# Varying an antibody Fv against a VapC45 PIN-like protein

The target is a VapC45 PIN-like domain-containing protein from Verrucomicrobiota.

Target sequence: MRIYFDENFSHRIVSGMSEFQKAKPSEGISVIWTPDEFGKGAKDEEWSIVLTQDINIHRTRAQWEMCQQNKIGIFFFKPPRAGWSHWVIVREVVNRWEEIKLLAKQKRPFGFVIEQRKKKIVPL

Starting Fv, numbered sequentially along each chain: VH: EVQLVESGAEVKKPGSSVKVSCKASGGTFKNHVVTWVRQAPGQGLEWVGGFDSTRGTTNYAQKFQGRVTITADESTSTAYMELTSLTSEDTAVYYCARASYRRPSITDPWGQGTLVTVSS VL: DIQLTQSPSSLSASVGDRVTITCQASQDVLFFLNWYQQKPGKAPNLLIYDADDLQTGVPSRFRGSGSGTDFTFTISSLQPEDIATYYCQQLFDEPHTFGQGTRLEIK

Co-folded model of the target and the binder:
């Protein structure tokens, strides 16, 4: 399973999650950052998963459509009213990681929303 | 806080044009989206179009394409909507609304509305 | 264009009642759905944005839920000042269409 973070995530967050995940090599999970061309590598991997925090409606629509067309699962980190500060998004990604991995086993395509104020990840 | 104040009511003849203004009192349209919505008497809300001051882009509903122009003047904090070739079907209250380009779904505040009446 | 269908088109309820209004989109709009209250002679007033986020200053008796194509707006305990027409609006794709509205009256 390949978990892609889109370009709106800091490369440092993604590198950190990659190192944490390497402690569990038997899970068969790779963590990747996609800085410029969202979903380009994901088209070659039918079980690719995308994590995004994009709040731009036009980009969100494009990402959703691309994921549907290419049978890719997507998790939206919906920003709180104040937005995602660095340490808030880091905490959220770490706290949700096990649930993300569990939900990512579902048949693709799928979509989920993650919100700071909600304990459960909600399907779209 | 920020208030949107629209220009006064207008009575127009068919075939003419109207230009409604929307001034941001205590604020600006810089780094904001302005949206225009109309409501015919006794009817629901209809999206006319919007202007994104950050991207410099406009978008209009298909039925208004070619007849509507939405602009903003940052120096006066005033947005404008001009509608041409008016018919009686254009009789409505025209509202402006503002949203931050960062949170464009937070459409607040709204102007008080401008009644445009098109009659012969 | 994305069509939004509200149900019911009108309703009457008593003070203290729980009121539920639904909005169904013709296409998936994810969570990009707003709810507005409009009183006669006044501009629309934003109550809920992004399906379930309460706007600043809006009483907590107002609540939104849903995603995708099916959305629900609830007033937990109807107050006399809640007499209005309620609209949903999608902001996923342009034109940012509105539902036809729901007129709410007090019995």
């Amino acid at each position: 399973m390949r978990i892609y973070f889109d370009e709106n995530f800091s490369h440092r967050i993604v590198s950190g999650m990659s190192e944490f995940q390497k402690a569990k090599p038997s899970e068969g999970i790779s963590v990747i950052w996609t800085p410029d061309e969202f979903g380009k590598g994901a088209k070659d991997e039918e079980w690719s998963i995308v994590l995004t925090q994009d709040i731009n409606i036009h980009r969100t629509r494009a990402q959703w459509e691309m994921c549907q067309q290419n049978k890719i699962g997507i998790f939206f980190f919906k920003p709180p009213r104040a937005g995602w500060s660095h340490w808030v998004i880091v905490r959220e990604v770490v706290n949700r990681w096990e649930e993300i991995k569990l939900l990512a086993k579902q048949k693709r395509p799928f979509g989920f929303v993650i919100e700071q104020r909600k304990k459960k990840i909600v399907p779209l | 806080e920020v208030q949107l104040v629209e220009s006064g009511a207008e009575v127009k003849k068919p075939g003419s044009s109207v230009k409604v203004s929307c001034k941001a009192s205590g604020g600006t349209f810089k780094n904001h989206v302005v949206t225009w919505v109309r409501q015919a008497p006794g009817q629901g809300l209809e999206w006319v179009g919007g202007f994104d001051s950050t991207r410099g882009t406009t978008n209009y509903a298909q039925k208004f394409q070619g007849r509507v122009t939405i602009t903003a003047d940052e120096s006066t904090s005033t947005a404008y909507m001009e509608l041409t070739s008016l018919t009686s079907e254009d009789t409505a209250v025209y509202y402006c609304a503002r949203a931050s380009y960062r949170r464009p779904s937070i459409t607040d505040p709204w102007g008080q509305g401008t009644l445009v009446t098109v009659s012969s | 264009d994305i069509q939004l269908t509200q149900s019911p088109s009108s309703l009457s309820a008593s003070v203290g009642d729980r009121v539920t209004i639904t909005c169904q989109a013709s296409q998936d709009v994810l969570f990009f759905l707003n709810w507005y209250q409009q009183k006669p002679g006044k501009a629309p007033n934003l109550l809920i944005y992004d399906a379930d986020d309460l706007q600043t200053g809006v009483p907590s008796r107002f609540r939104g839920s849903g995603s995708g194509t099916d959305f629900t707006f609830t007033i937990s305990s109807l107050q006399p000042e809640d007499i209005a027409t309620y609209y949903c609006q999608q902001l996923f794709d342009e034109p940012h269409t509105f539902g036809q509205g729901t007129r709410l009256e007090i019995k």

All structures and outcomes here are computational predictions that have not been tested experimentally.

## VL Thr56Leu and VL Asp93Gln

With VL Thr56Leu and VL Asp93Gln, predicted affinity increases over the starting design, and this variant becomes the reference. In CDR-L2, leucine rests against target Arg81, which threonine only grazed. In CDR-L3, glutamine gives up the aspartate's salt bridge to target Arg61, and VL Tyr49 also loses a hydrogen bond to Arg81. Better nonpolar packing may outweigh these losses, but neither change is tested alone.

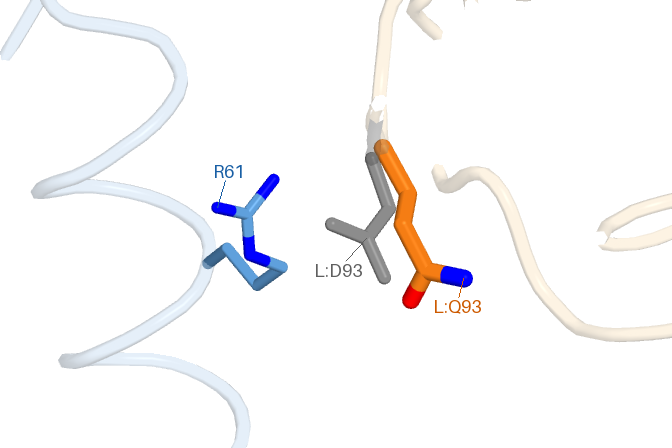
VL Asp93Gln beside target Arg61, with the old side chain in gray, the new one in orange and the target in blue. Dashes in these pictures mark polar contacts in a single prediction; only those that persist from model to model count as bonds in the text.

## VL Asp53Arg and VL Phe92Gln

The calculation strongly disfavors VL Asp53Arg with VL Phe92Gln and finds no reliable binding mode. In the reference, VL Asp53 pairs with target Lys78, though it also lies near target Glu115, while VL Phe92 leans on target Arg61 and hydrogen-bonds to it through the backbone. Placing a positive charge by the lysine and removing the ring could each be costly.

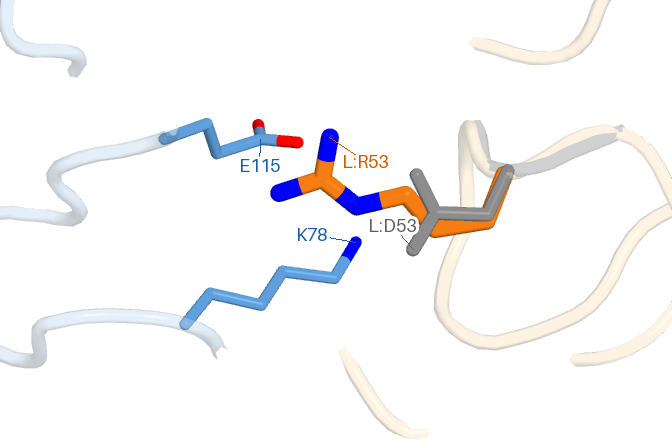
VL Asp53Arg near target Lys78 and Glu115, with the variant overlaid on the earlier design's pose.

## VH Pro104Asp

VH Pro104Asp greatly improves the modelled interface and gives the new reference. Proline in CDR-H3 simply lay against target Ile57. Aspartate keeps that contact and adds hydrogen bonds to target Asn56 and the Ile57 backbone, where a loop runs into a helix. Nearby, VH Tyr101 now meets Asn56 and bonds to it through its own backbone. A short hydrogen-bond acceptor seems well suited to this junction, and it may help position the rest of CDR-H3.

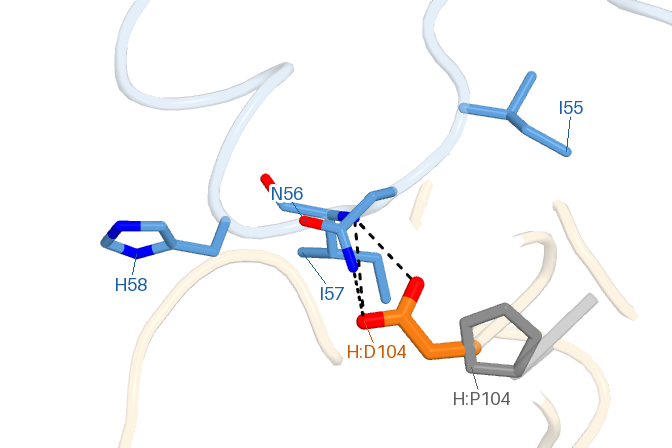
VH Pro104Asp with target Ile55, Asn56, Ile57 and His58.

## VH His32Tyr

Predicted affinity is essentially unchanged by VH His32Tyr. Neither ring makes a lasting contact with the target from this CDR-H1 position, and the reference stays.

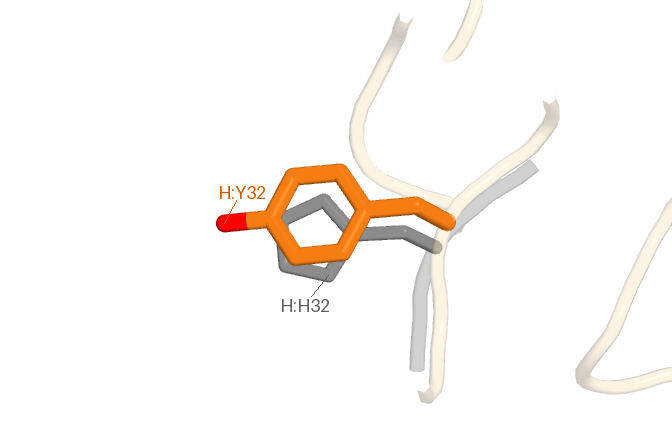
VH His32Tyr, with no target residue near enough to draw.

## VH Ser100Pro

The calculation is indifferent to VH Ser100Pro, which is not kept. Neither residue engages the target consistently, and CDR-H3 apparently tolerates a more constrained backbone here.

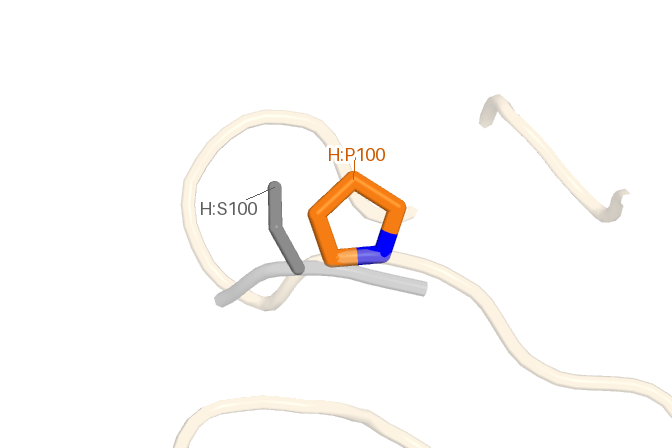
VH Ser100Pro, with no target residue close enough to show.

## VL Asp50Gly and VL Phe92Arg

Combining VL Asp50Gly with VL Phe92Arg is predicted to destabilize the complex severely, leaving its arrangement uncertain. VL Asp50, in CDR-L2, lies against target Lys78 and makes a backbone hydrogen bond to it, and glycine removes the acidic side chain. At VL 92, arginine would bring a like charge up to target Arg61. Either could explain the result.

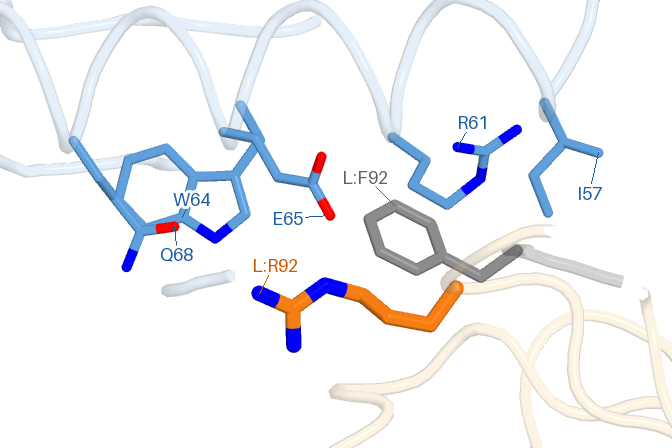
VL Phe92Arg among target Ile57, Arg61, Trp64, Glu65 and Gln68.

## VH Ser105Gly

VH Ser105Gly leaves predicted affinity about where it was, so the reference stands. Both residues only brush target Ile57. Two hydrogen bonds disappear elsewhere, from VH Arg103 to the target Pro79 backbone and from the VL Asp50 backbone to target Lys78, without evident cost.

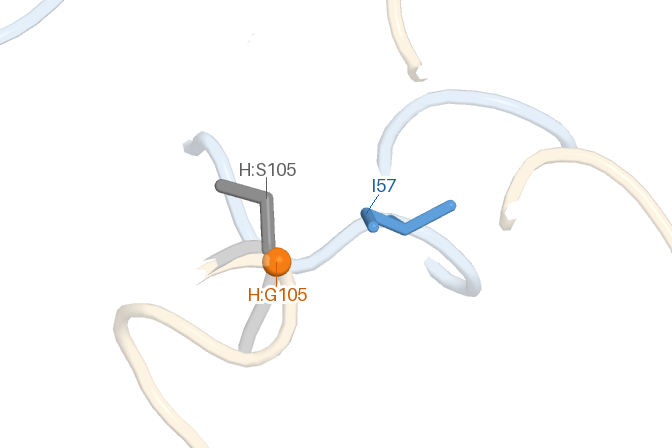
VH Ser105Gly next to target Ile57.

## VH Tyr101Asn and VL Leu30Trp

Predicted affinity decreases with VH Tyr101Asn and VL Leu30Trp, and both are dropped. Asparagine retains the backbone bond to target Asn56 but loses the ring's packing. In CDR-L1, tryptophan reaches beyond the leucine's partner, target Trp64, to Thr60, Arg61 and Leu124. Around target Lys78, VL Asp50 trades its backbone bond for a salt bridge, and VL Asp52 loses its bridge. The bulky indole may shift the light chain, although the VH change could also contribute.

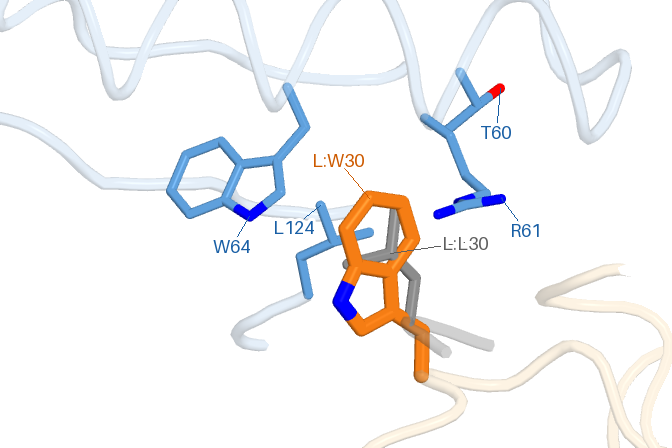
VL Leu30Trp with target Thr60, Arg61, Trp64 and Leu124.

## VH Tyr101Leu and VH Asp104Pro

The modelled interface deteriorates sharply with VH Tyr101Leu and VH Asp104Pro. Leucine makes no stable target contact, while proline forfeits both of the aspartate's hydrogen bonds and merely skims target Ile55 and Ile57. VL Leu91 also comes away from Ile57. Because this reverses a change that gave a large gain alone, losing the aspartate probably explains much of the decline.

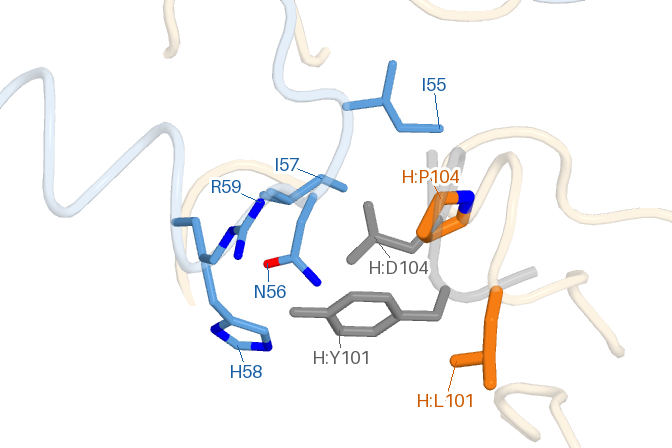
VH Asp104Pro and VH Tyr101Leu along target Ile55 to Arg59.

## VL Asp50Asn

VL Asp50Asn is heavily disfavored by the calculation. Asparagine keeps both the packing and the backbone bond with target Lys78, so the local contacts do not explain the drop. Further away, VH Arg103 moves its hydrogen bond from the backbone of target Pro79 to that of Arg81, and VH Ile106 loses touch with Arg81. Since the two side chains are nearly the same shape, I suspect the negative charge matters beside this basic loop.

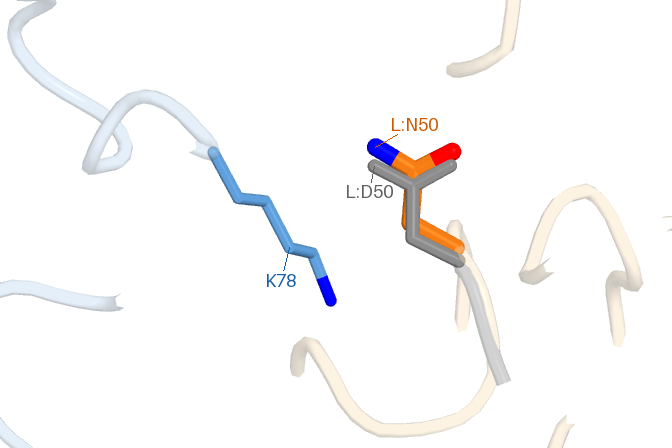
VL Asp50Asn against target Lys78.

## VL Asp52His and VL Leu56Tyr

Together, VL Asp52His and VL Leu56Tyr make no appreciable difference to predicted affinity and are not retained. Histidine surrenders salt bridges to target Lys78 and Lys118 but also removes a negative charge near target Glu115, so the effects may cancel. Tyrosine makes only glancing contact with target Arg81, where leucine fitted more closely.

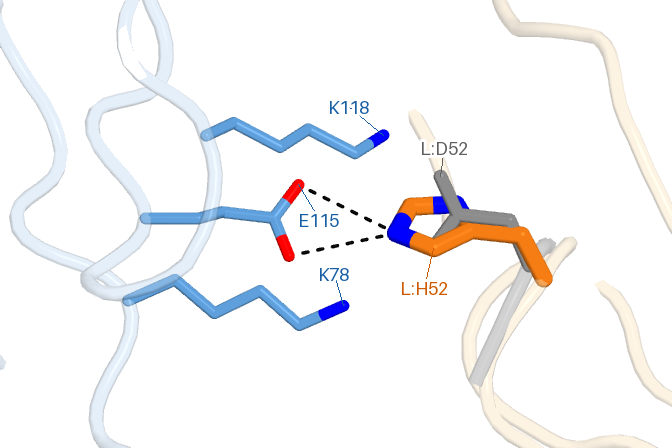
VL Asp52His with target Lys78, Glu115 and Lys118.

## VH Ser105Leu and VL Phe31Gly

Predicted affinity falls steeply with VH Ser105Leu and VL Phe31Gly, and no dependable pose emerges. Glycine removes the CDR-L1 ring that covered target Lys78 and Val113, probably leaving a gap. Leucine may also crowd a position next to target Ile57 that accepts serine or glycine.

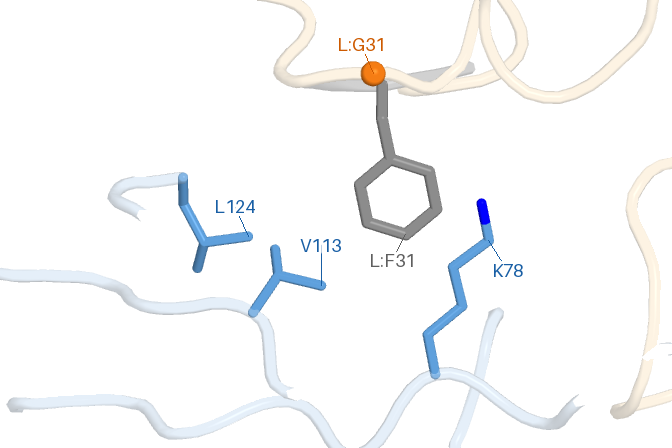
VL Phe31Gly near target Lys78, Val113 and Leu124.

## VH Arg55Lys and VL Phe32Val

VH Arg55Lys with VL Phe32Val is predicted to be highly destabilizing, and the Fv cannot be placed with confidence. In the reference, VH Arg55 of CDR-H2 lies against target His58, and VL Phe32 spans target Ile57 and Thr60. Lysine keeps the charge but lacks the flat guanidinium, while valine is probably too short to cover the helix. Their effects cannot be separated.

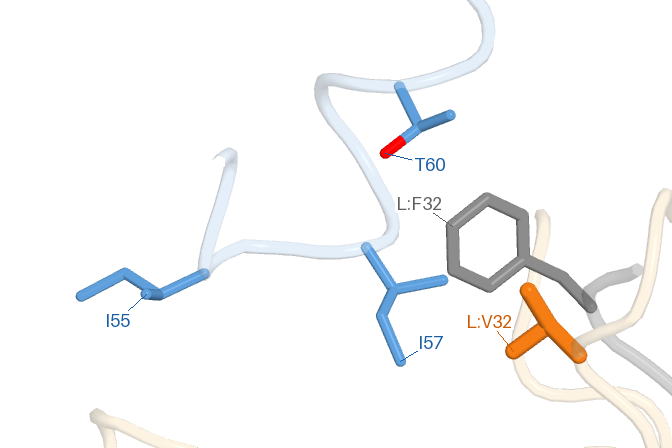
VL Phe32Val facing target Ile55, Ile57 and Thr60.

## VL Asp28Ser and VL Leu30Ile

The calculation favors VL Asp28Ser with VL Leu30Ile, and both pass into the reference. Serine, like aspartate, has only slight contact with target Trp64. Isoleucine keeps the leucine's contact with Trp64 and adds target Leu124. VL Phe31 also gains target Ile55, though VH Asp104 sits less closely against target Asn56. A snugger hydrophobic fit without extra bulk is a plausible cause, but removing the charge at VL 28 may help too.

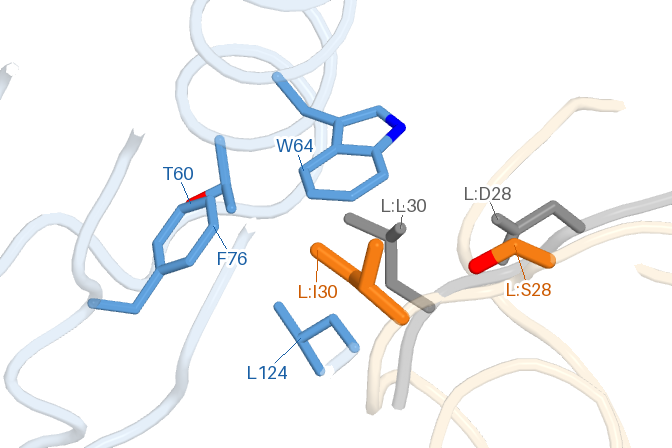
VL Leu30Ile and VL Asp28Ser with target Thr60, Trp64, Phe76 and Leu124.

## VH Asp104Trp and VL Phe92Tyr

With VH Asp104Trp and VL Phe92Tyr, the modelled interface deteriorates drastically and no convincing pose remains. Tryptophan cannot reproduce the carboxylate's hydrogen bonding at target Asn56 and Ile57, and it needs far more room. That makes it the likelier cause, though tyrosine also adds a hydroxyl to a ring set against target Arg61 and Trp64.

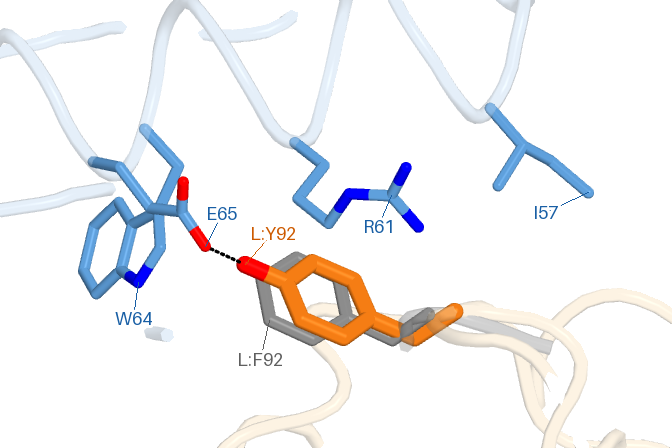
VL Phe92Tyr with target Ile57, Arg61, Trp64 and Glu65.

## VL Tyr49Trp

VL Tyr49Trp causes a large decrease in predicted affinity. In the current reference this framework tyrosine again hydrogen-bonds to target Arg81, whereas tryptophan only presses against it. VH Tyr101 also loses its hold on target Asn56, and VH Asp104 its bond to the target Ile57 backbone. The tyrosine's bond was lost earlier in a variant that improved, so the larger ring disturbing CDR-H3 seems the better explanation.

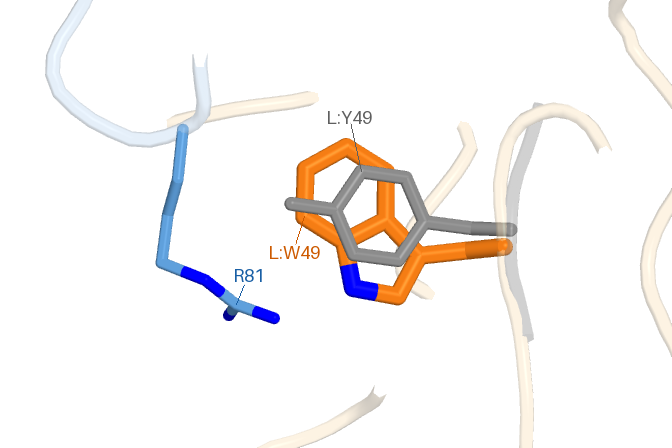
VL Tyr49Trp beside target Arg81.

## VH Tyr101Thr and VH Arg102Tyr

The modelled interface holds about level with VH Tyr101Thr and VH Arg102Tyr, and the reference is kept. Threonine preserves the backbone bond to target Asn56 without the ring's packing, while the new tyrosine settles against target Ile55, which arginine scarcely reached. One contact may compensate for the other.

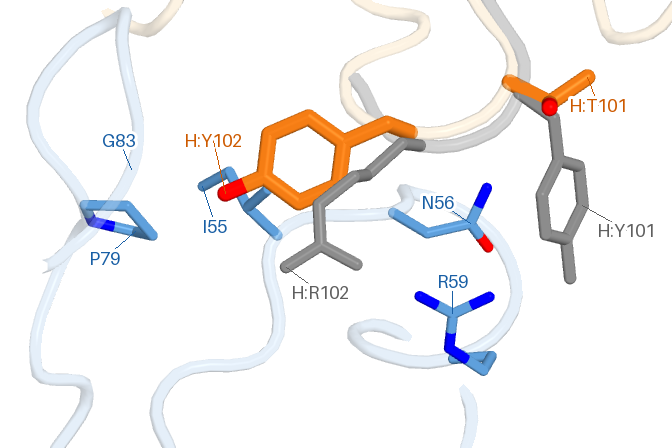
VH Arg102Tyr and VH Tyr101Thr near target Ile55, Asn56, Arg59, Pro79 and Gly83.

## What the target asks of a binder

The best design carries VH Pro104Asp and VL Asp28Ser, Leu30Ile, Thr56Leu and Asp93Gln. Its interface is confidently modelled, and its predicted affinity is far above that of the start.

Final sequence: VH: EVQLVESGAEVKKPGSSVKVSCKASGGTFKNHVVTWVRQAPGQGLEWVGGFDSTRGTTNYAQKFQGRVTITADESTSTAYMELTSLTSEDTAVYYCARASYRRDSITDPWGQGTLVTVSS VL: DIQLTQSPSSLSASVGDRVTITCQASQSVIFFLNWYQQKPGKAPNLLIYDADDLQLGVPSRFRGSGSGTDFTFTISSLQPEDIATYYCQQLFQEPHTFGQGTRLEIK

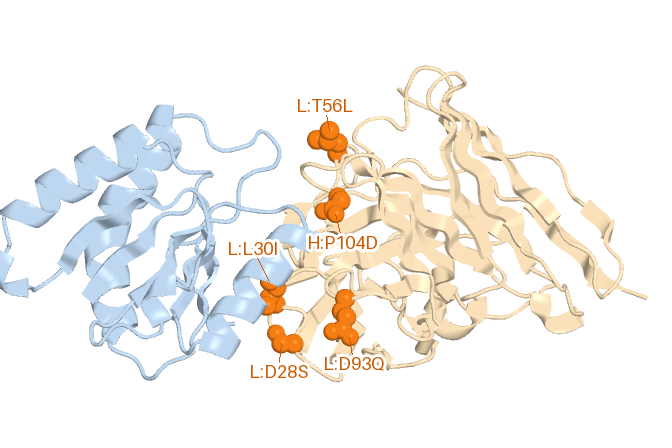
The final complex, with the target in pale blue, the binder in pale orange and the changed side chains as orange spheres.

The predictions most clearly favor aspartate at VH 104, bonded to target Asn56 and the Ile57 backbone and supported by the backbone of VH 101. They also favor aspartate at VL 50, beside target Lys78, and tyrosine over tryptophan at VL 49, beside target Arg81. Each preference rests on a single change.

The nonpolar contacts appear best served by a compact aliphatic residue at VL 30, against target Trp64 and Leu124, and by phenylalanines at VL 31, 32 and 92. VL Phe31 covers target Ile55, Phe76, Lys78, Val113 and Leu124, VL Phe32 covers Ile57 and Thr60, and VL Phe92 covers Arg61 and Trp64. This evidence is less direct, since it comes from paired changes.

The calculations argue against shrinking those rings, putting arginine opposite target Lys78 or Arg61, and introducing tryptophan at VL 30, VL 49 or VH 104. They leave more freedom at VH 32 and VH 100, accept glycine at VH 105, and suggest that the salt bridges from VL 52 and VL 93 can be spared.